User: How does a small helical binder grip a surface where exposed leucine and proline lie beside glycines, with polar groups around the rim? The target is a carboxymuconolactone decarboxylase-like domain-containing protein from Bacteroidota.

Target sequence: MALINLVEKEEATGRVAEIYDTMLNTMGFIPNAFKVFSPSAHVLDRQFGNLSYFMRHKTLGGKLLAFIRLLVSEQEECRYCIGMNSGILLQYGVLPDQLAEIKANPNLSPLDEKELPLLLFVLKVIRNSNSIEQSDVDELRELGWADGDILDATYHGTAQAAADKIFNAFKIDNEQ

Starting minibinder, 63 residues: MSEAERQGFIAQFQSVFQQIQVLEQQLAEADDPDSPESRARAKRLRQLRKAFIILFQDYLEKS

This is the structural model for those sequences.
Amino acid sequence: MALINLVEKEEATGRVAEIYDTMLNTMGFIPNAFKVFSPSAHVLDRQFGNLSYFMRHKTLGGKLLAFIRLLVSEQEECRYCIGMNSGILLQYGVLPDQLAEIKANPNLSPLDEKELPLLLFVLKVIRNSNSIEQSDVDELRELGWADGDILDATYHGTAQAAADKIFNAFKIDNEQ
Amino acid sequence: MSEAERQGFIAQFQSVFQQIQVLEQQLAEADDPDSPESRARAKRLRQLRKAFIILFQDYLEKS
């Protein structure tokens, strides 16, 4: 049971109701990961904008983004997000036994030679952001990543870590 | 979790994954994405995707 009161669909008004309707029409449910922000329509709106942007991302694929969220959430120990993003990765064909191996060794993530280094870079940022050096960024550029995509992937990972702290702090429930 | 329970979850994951793949292909090949048939397939796809999340969250709770 979440530690703060969430706005349920039946109680939603204004911008919160618009966002909830969009989520129902596009995903078929309103994730608790968004309901937790509903006491603040402003914060919820920003989280929804991030969701919309990354769902339509031109260069960062959905499988890569889901691995970023999963493995960041493993480091943050967010059970909700580990389960949510594991469920998403199963839809990409990543089996439960594979996920267990990948959690222990992210090098095993089934991503190509361009995407895997970007995932590992984001995880390095999360472990110790001050450890990043010019050579780390240059390696990604050599693989063909534009700076905007490097920043977007990094932002996606750090935003997930920030959200995981909120989810843990307010003890959000698994989906029903 | 017993080995039988684990294999049961894996079989369910594989079955739902296959159903998702079939629906995704049918929607990608549809001439009219707004037809009643395409809308029903899209609704079922969303339901299956949510079911995957619930199934895996349940798997984690029991493992």
């Amino acid at each position: 049971m979440a530690l703060i009161n969430l706005v349920e669909k039946e109680e939603a008004t204004g911008r919160v109701a618009e966002i909830y309707d969009t989520m129902l029409n596009t995903m078929g449910f309103i994730p608790n990961a968004f309901k937790v922000f509903s006491p603040s329509a402003h914060v919820l709106d920003r989280q929804f904008g991030n969701l919309s942007y990354f769902m339509r991302h031109k260069t960062l694929g959905g499988k890569l983004l889901a691995f970023i969220r999963l493995l960041v959430s493993e480091q943050e120990e967010c059970r909700y997000c580990i389960g949510m993003n594991s469920g998403i990765l199963l839809q990409y064909g990543v089996l439960p036994d594979q996920l267990a191996e990948i959690k222990a060794n992210p090098n095993l993530s089934p991503l190509d030679e361009k995407e895997l280094p970007l995932l590992l870079f984001v995880l390095k940022v999360i472990r110790n952001s001050n450890s990043i050096e010019q050579s780390d960024v240059d390696e990604l550029r050599e693989l063909g990543w534009a700076d905007g995509d490097i920043l977007d992937a990094t932002y996606h990972g750090t935003a997930q870590a920030a959200a995981d702290k909120i989810f843990n702090a307010f003890k959000i429930d698994n989906e029903q | 979790m017993s080995e039988a329970e684990r294999q049961g979850f894996i079989a369910q994951f594989q079955s739902v994954f296959q159903q998702i793949q079939v629906l995704e292909q049918q929607l990608a090949e549809a001439d009219d994405p707004d037809s009643p048939e395409s809308r029903a397939r899209a609704k079922r796809l969303r339901q299956l995707r949510k079911a995957f999340i619930i199934l895996f969250q349940d798997y984690l709770e029991k493992s």

Advisor: It has to cover nonpolar surface while leaving polar groups with partners, here using two helices. The structures and binding effects I describe are computed predictions, plausible but unmeasured. Each step is compared with the current lead, the best design so far.

User: Binder F52, on helix 2, rests against target L90 and Q91. Would F52->A hurt how the starting design sticks?

Advisor: No, it is predicted to help greatly, and this becomes the current lead. A52 only grazes target G87 and L90, but helix 1 gains contacts: binder I10, Q14 and F17 reach target P96, L95 and L90, respectively. The bulky ring probably keeps the helices from settling onto the target.

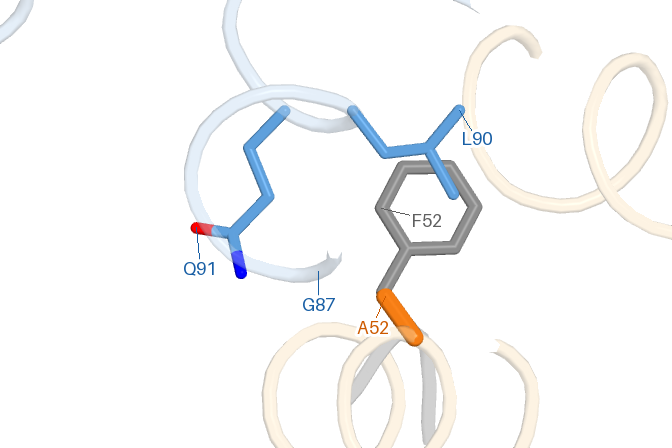
F52->A near target G87, L90 and Q91, with the old side chain gray, the new one orange and target residues blue. Only one of the repeated predictions is pictured each time, with dashes for its possible hydrogen bonds; the text follows the consensus of the predictions, so the two can differ.

User: Binder F13, on helix 1, touches target L90 and P96, while binder L60 touches target I82 and has a backbone hydrogen bond to R79. Up, down or flat after F13->L with L60->T?

Advisor: Up, in the prediction, so both changes carry forward. L13 keeps the same partners, and T60 adds packing against target R79. Smaller side chains may fit more comfortably, though neither change can be credited alone.

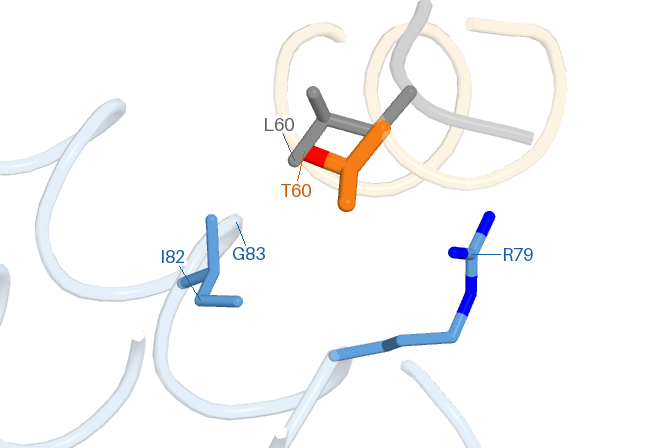
L60->T beside target R79, I82 and G83.

User: Do L13->A, Q14->K and F56->M make a weaker binder? L13 meets target L90 and P96, Q14 meets target L95, and F56 spans target G83, S86, G87, L90, P96 and L99.

Advisor: No, a stronger one is predicted, and it becomes the current lead. A13 and K14 retain those partners, while M56 covers target S86, G87, L90 and P96. Binder I10 gains target D97, and binder R49 gains packing and a backbone hydrogen bond with target Q91. Binder R6 loses its salt bridge to target D97, and binder V16 and A52 also lose contacts. Less bulk may allow closer seating, but the three contributions cannot be separated.

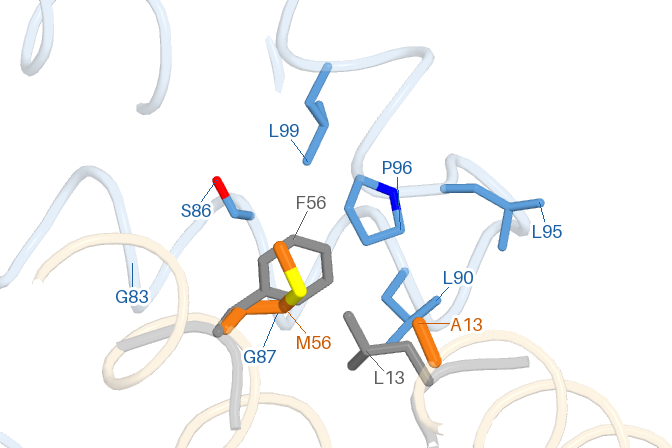
F56->M and L13->A among target G83, S86, G87, L90, L95, P96 and L99.

User: Binder M56 covers that central patch, and Q57 hydrogen-bonds to the backbone of target Y80 and E175 while touching Y80, G83 and N174. Would M56->N with Q57->V outcompete the current lead?

Advisor: No, it is expected to lose by a wide margin. N56 no longer reaches target L90 or P96, and V57 lacks both hydrogen bonds. Binder I54 and E61 also shed contacts. The likely trouble is an amide facing nonpolar surface, a hydrocarbon facing polar backbone, or both.

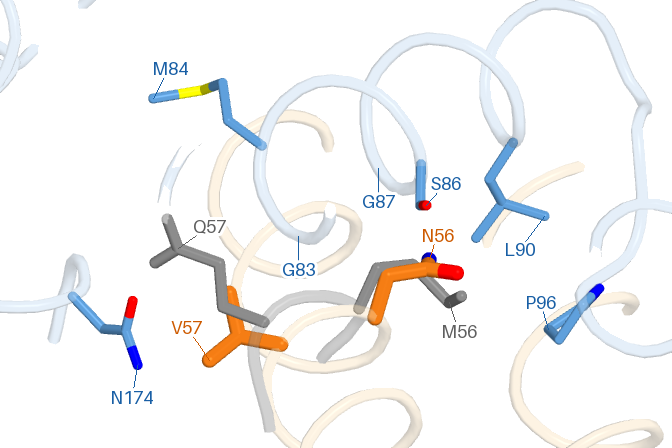
M56->N and Q57->V with target G83, M84, S86, G87, L90, P96 and N174.

User: Take the same M56 and Q57, plus binder A13 against target L90 and P96. Does combining A13->W, M56->N and Q57->K lose or gain affinity?

Advisor: It loses a great deal of predicted affinity. No reliable bound arrangement emerges, so contacts cannot explain the result. Crowding by tryptophan, loss of methionine's packing and loss of glutamine's hydrogen bonds are all candidates.

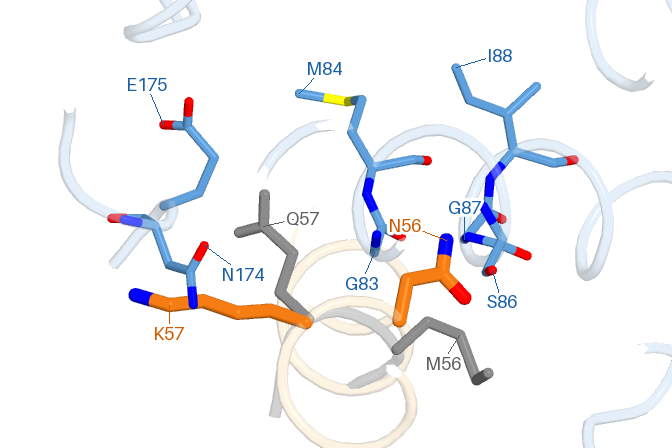
M56->N and Q57->K, overlaid on the earlier design's pose, near target G83, M84, S86, G87, I88, N174 and E175.

User: Would A13->V alone, at that contact with target L90 and P96, hurt binding?

Advisor: Yes, it is predicted to hurt. V13 touches both residues and binder R6 regains its salt bridge, but binder I10, F17 and M56 lose target D97, Y92 and L90, respectively. The branched side chain seems to push its neighbors out of position.

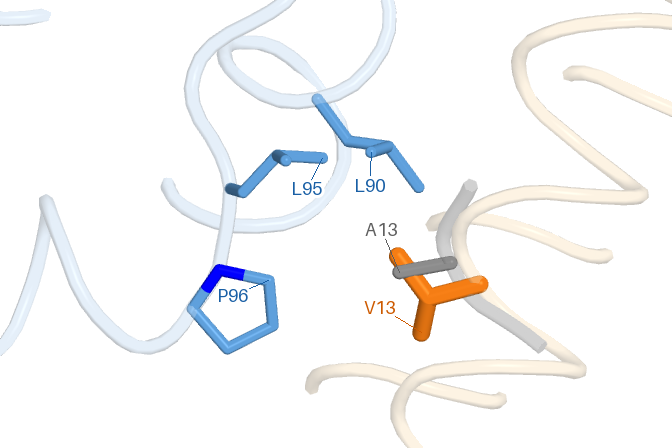
A13->V facing target L90, L95 and P96.

User: Binder F17 lies across target L90, Q91, Y92 and G93, and binder T60 sits on target R79 and I82. Is binding up, down or flat after F17->L with T60->V?

Advisor: Flat, as modelled, so the current lead stays. L17 keeps all but target Y92. V60 adds target G83 but lacks the backbone hydrogen bond to R79, and binder M56 slips off target L90. Leucine apparently supplies enough of the ring's nonpolar coverage.

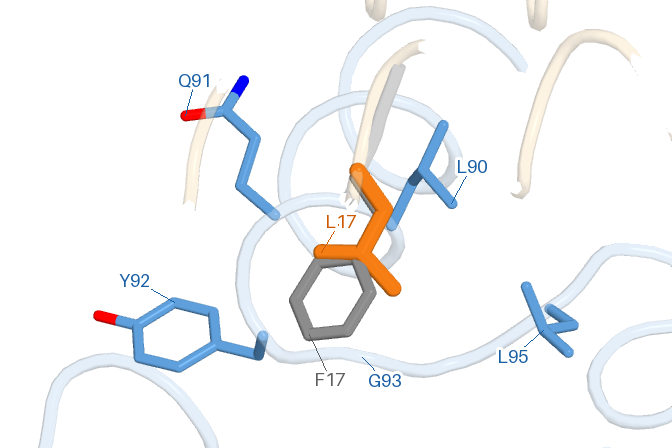
F17->L over target L90, Q91, Y92, G93 and L95.

User: Binder E61 makes a salt bridge and a backbone hydrogen bond with target R79, and hydrogen-bonds to target N174. Does E61->D weaken the binder?

Advisor: No, computed binding is essentially unchanged, and E61 stays. The shorter D61 keeps only the bond to target N174. The links to R79 may be worth little, as is common where water competes for charged groups.

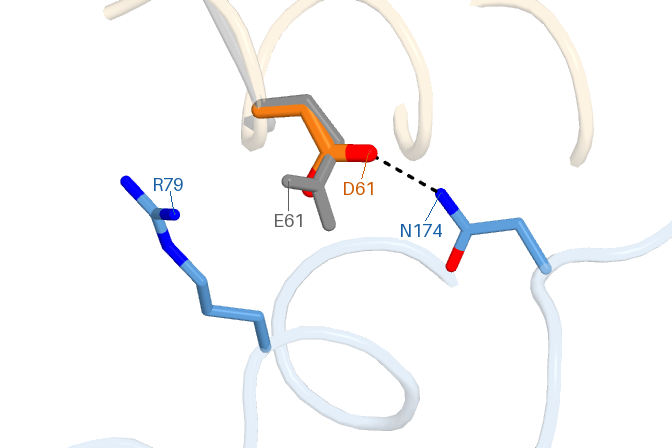
E61->D near target R79 and N174.

User: Binder T60 contacts target R79 and I82, while the binder's terminal S63 only brushes R79. Would T60->V with S63->Q outcompete the current lead?

Advisor: Plausibly not; they are predicted to be evenly matched, and neither change is kept. V60 holds its backbone hydrogen bond this time and adds target G83, while Q63 just skims target K103. Valine resembles threonine in shape, which suggests the hydroxyl is dispensable.

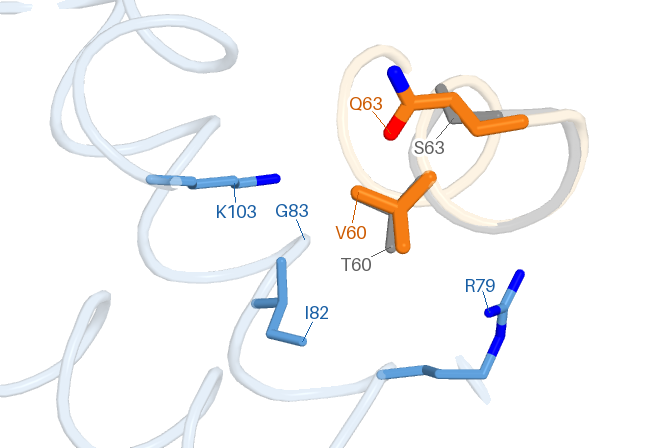
T60->V and S63->Q with target R79, I82, G83 and K103.

User: Binder I54 leans on target E175 and Q176. Does I54->T lose or gain affinity?

Advisor: Neither, by the prediction, so I54 remains. T54 keeps target E175 and lets go of Q176. This polar end of the target probably offers little reward for a larger hydrophobic side chain.

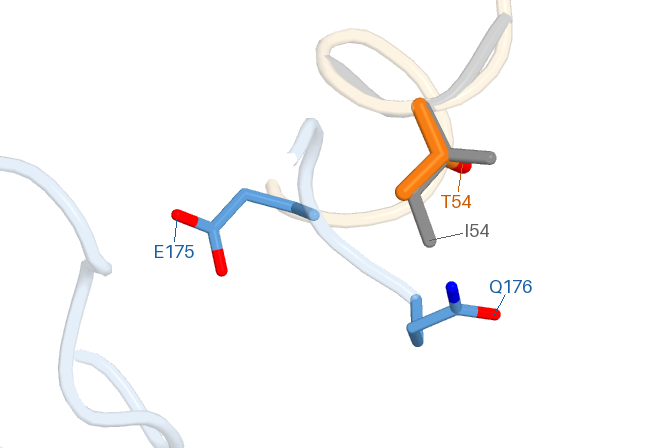
I54->T beside target E175 and Q176.

User: Binder F17 covers target L90 through G93, and binder I53 sits over target M84 and G87. Would F17->V with I53->Q hurt?

Advisor: Yes, weaker binding is expected. V17 reaches only target L90. Q53 keeps its partners and adds target I88, while binder Q57 trades packing on target Y80 for M84 and a hydrogen bond to N174. The cost could come from reduced coverage at 17 or from a polar amide on nonpolar surface at 53.

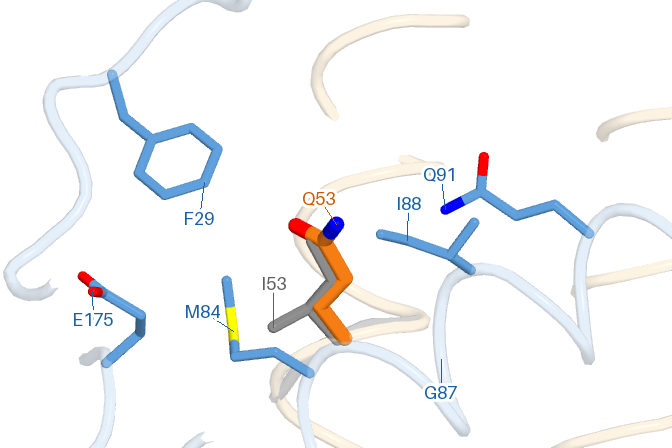
I53->Q among target F29, M84, G87, I88, Q91 and E175.

User: Back at binder A13, against target L90 and P96: up, down or flat after A13->Y?

Advisor: Down sharply, in the prediction. Y13 adds target V94 and L95 and even hydrogen-bonds to the V94 backbone, and binder R6 recovers its salt bridge. Yet binder I10 loses target P96 and D97, and binder K14 loses target L95. The ring likely makes its own contacts at the expense of helix 1's overall fit.

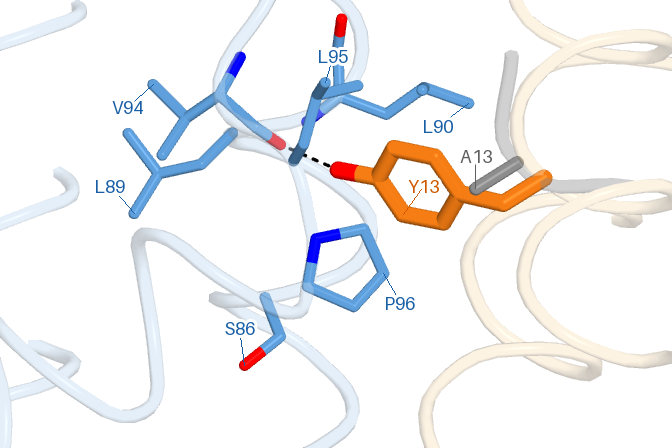
A13->Y with target S86, L89, L90, V94, L95 and P96.

User: Does A13->I, facing the same target L90 and P96, make a weaker binder?

Advisor: Yes, weaker as modelled. I13 keeps both partners, but binder I10, K14 and F17 lose target D97, L95 and Y92, respectively. Together with valine and tyrosine, this suggests that space matters more here than added hydrophobicity.

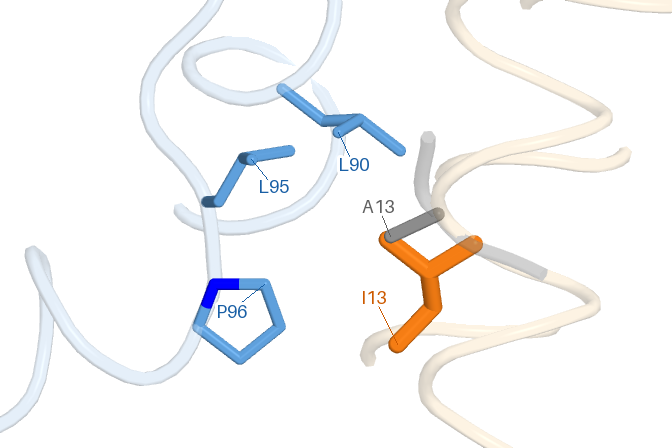
A13->I facing target L90, L95 and P96.

User: Binder I53 contacts target M84 and G87, and binder L55 scarcely reaches target L90. Would I53->E with L55->K outcompete the current lead?

Advisor: No, it is predicted to lose. E53 adds target I88 and a hydrogen bond to Q91, while K55 has no consistent partner. Binder Q57 gains contacts, but binder F17 and M56 lose target Y92 and L90, respectively. Partly burying a charge at 53 is a plausible cost, echoing the glutamine variant, though neither step isolates this position.

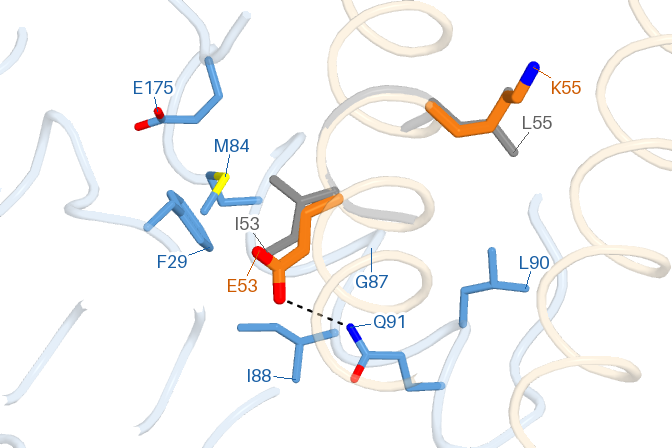
I53->E and L55->K near target F29, M84, G87, I88, L90, Q91 and E175.

User: Binder R49 lies against target Q91 and makes a backbone hydrogen bond with it. Does R49->K lose or gain affinity?

Advisor: Neither gain nor loss is predicted, and R49 stays. K49 makes the same contacts, so either long, positive side chain appears to serve.

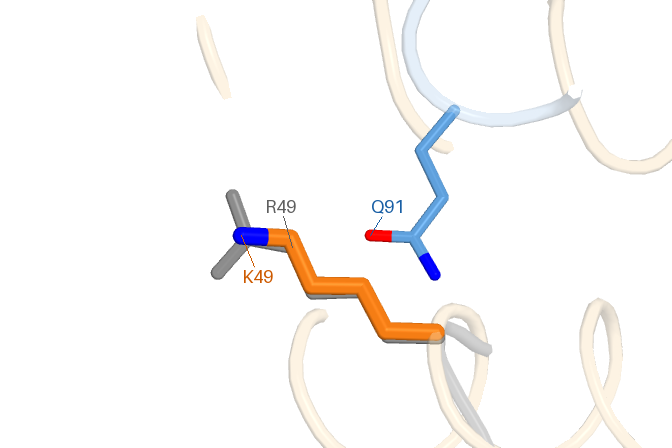
R49->K beside target Q91.

User: Binder K50 rests on target F29 and hydrogen-bonds to the backbone of target Q176. Would K50->R hurt?

Advisor: No, no real effect is expected, and the current lead stands. R50 preserves both interactions, presumably because it too offers a hydrocarbon stem ending in hydrogen-bond donors.

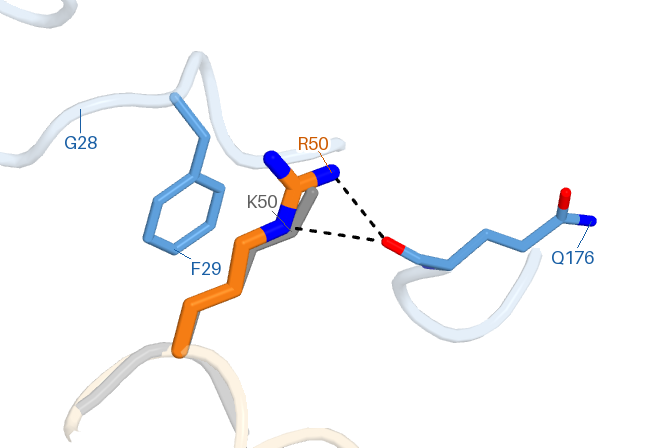
K50->R with target G28, F29 and Q176.

User: Which design ranks best overall?

Advisor: The one from the third step, which carries F13->A, Q14->K, F52->A, F56->M and L60->T. It is predicted to bind far better than the start, with a confidently modelled interface.

Its sequence: MSEAERQGFIAQAKSVFQQIQVLEQQLAEADDPDSPESRARAKRLRQLRKAAIILMQDYTEKS

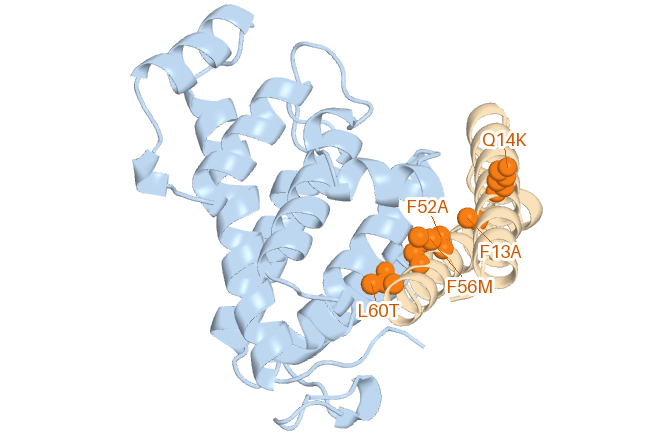
The whole final complex, with the target pale blue, the binder pale orange and side chains that differ from the start as orange spheres.

User: What does this target want from a binder?

Advisor: The predictions favor a close, mostly nonpolar fit around target G87, L90 and P96. Alanine at binder positions 13 and 52 has the clearest support, since single changes isolate both. Evidence from combined changes favors phenylalanine or leucine at 17 over target L90, Q91 and G93, isoleucine at 53 over target M84 and G87, methionine at 56 on the central patch, and glutamine at 57 to hydrogen-bond with the backbone of target Y80 and E175.

The rim looks more tolerant: binder 49 and 50 accept lysine or arginine, 54 isoleucine or threonine, 60 threonine or valine, and 61 either acid. The predictions disfavor bulk at 13 or 52 and, less certainly, polar residues at 53 or 56, valine at 17, and replacing Q57. A side chain that adds contacts of its own can still lower predicted binding if its neighbors lose their fit.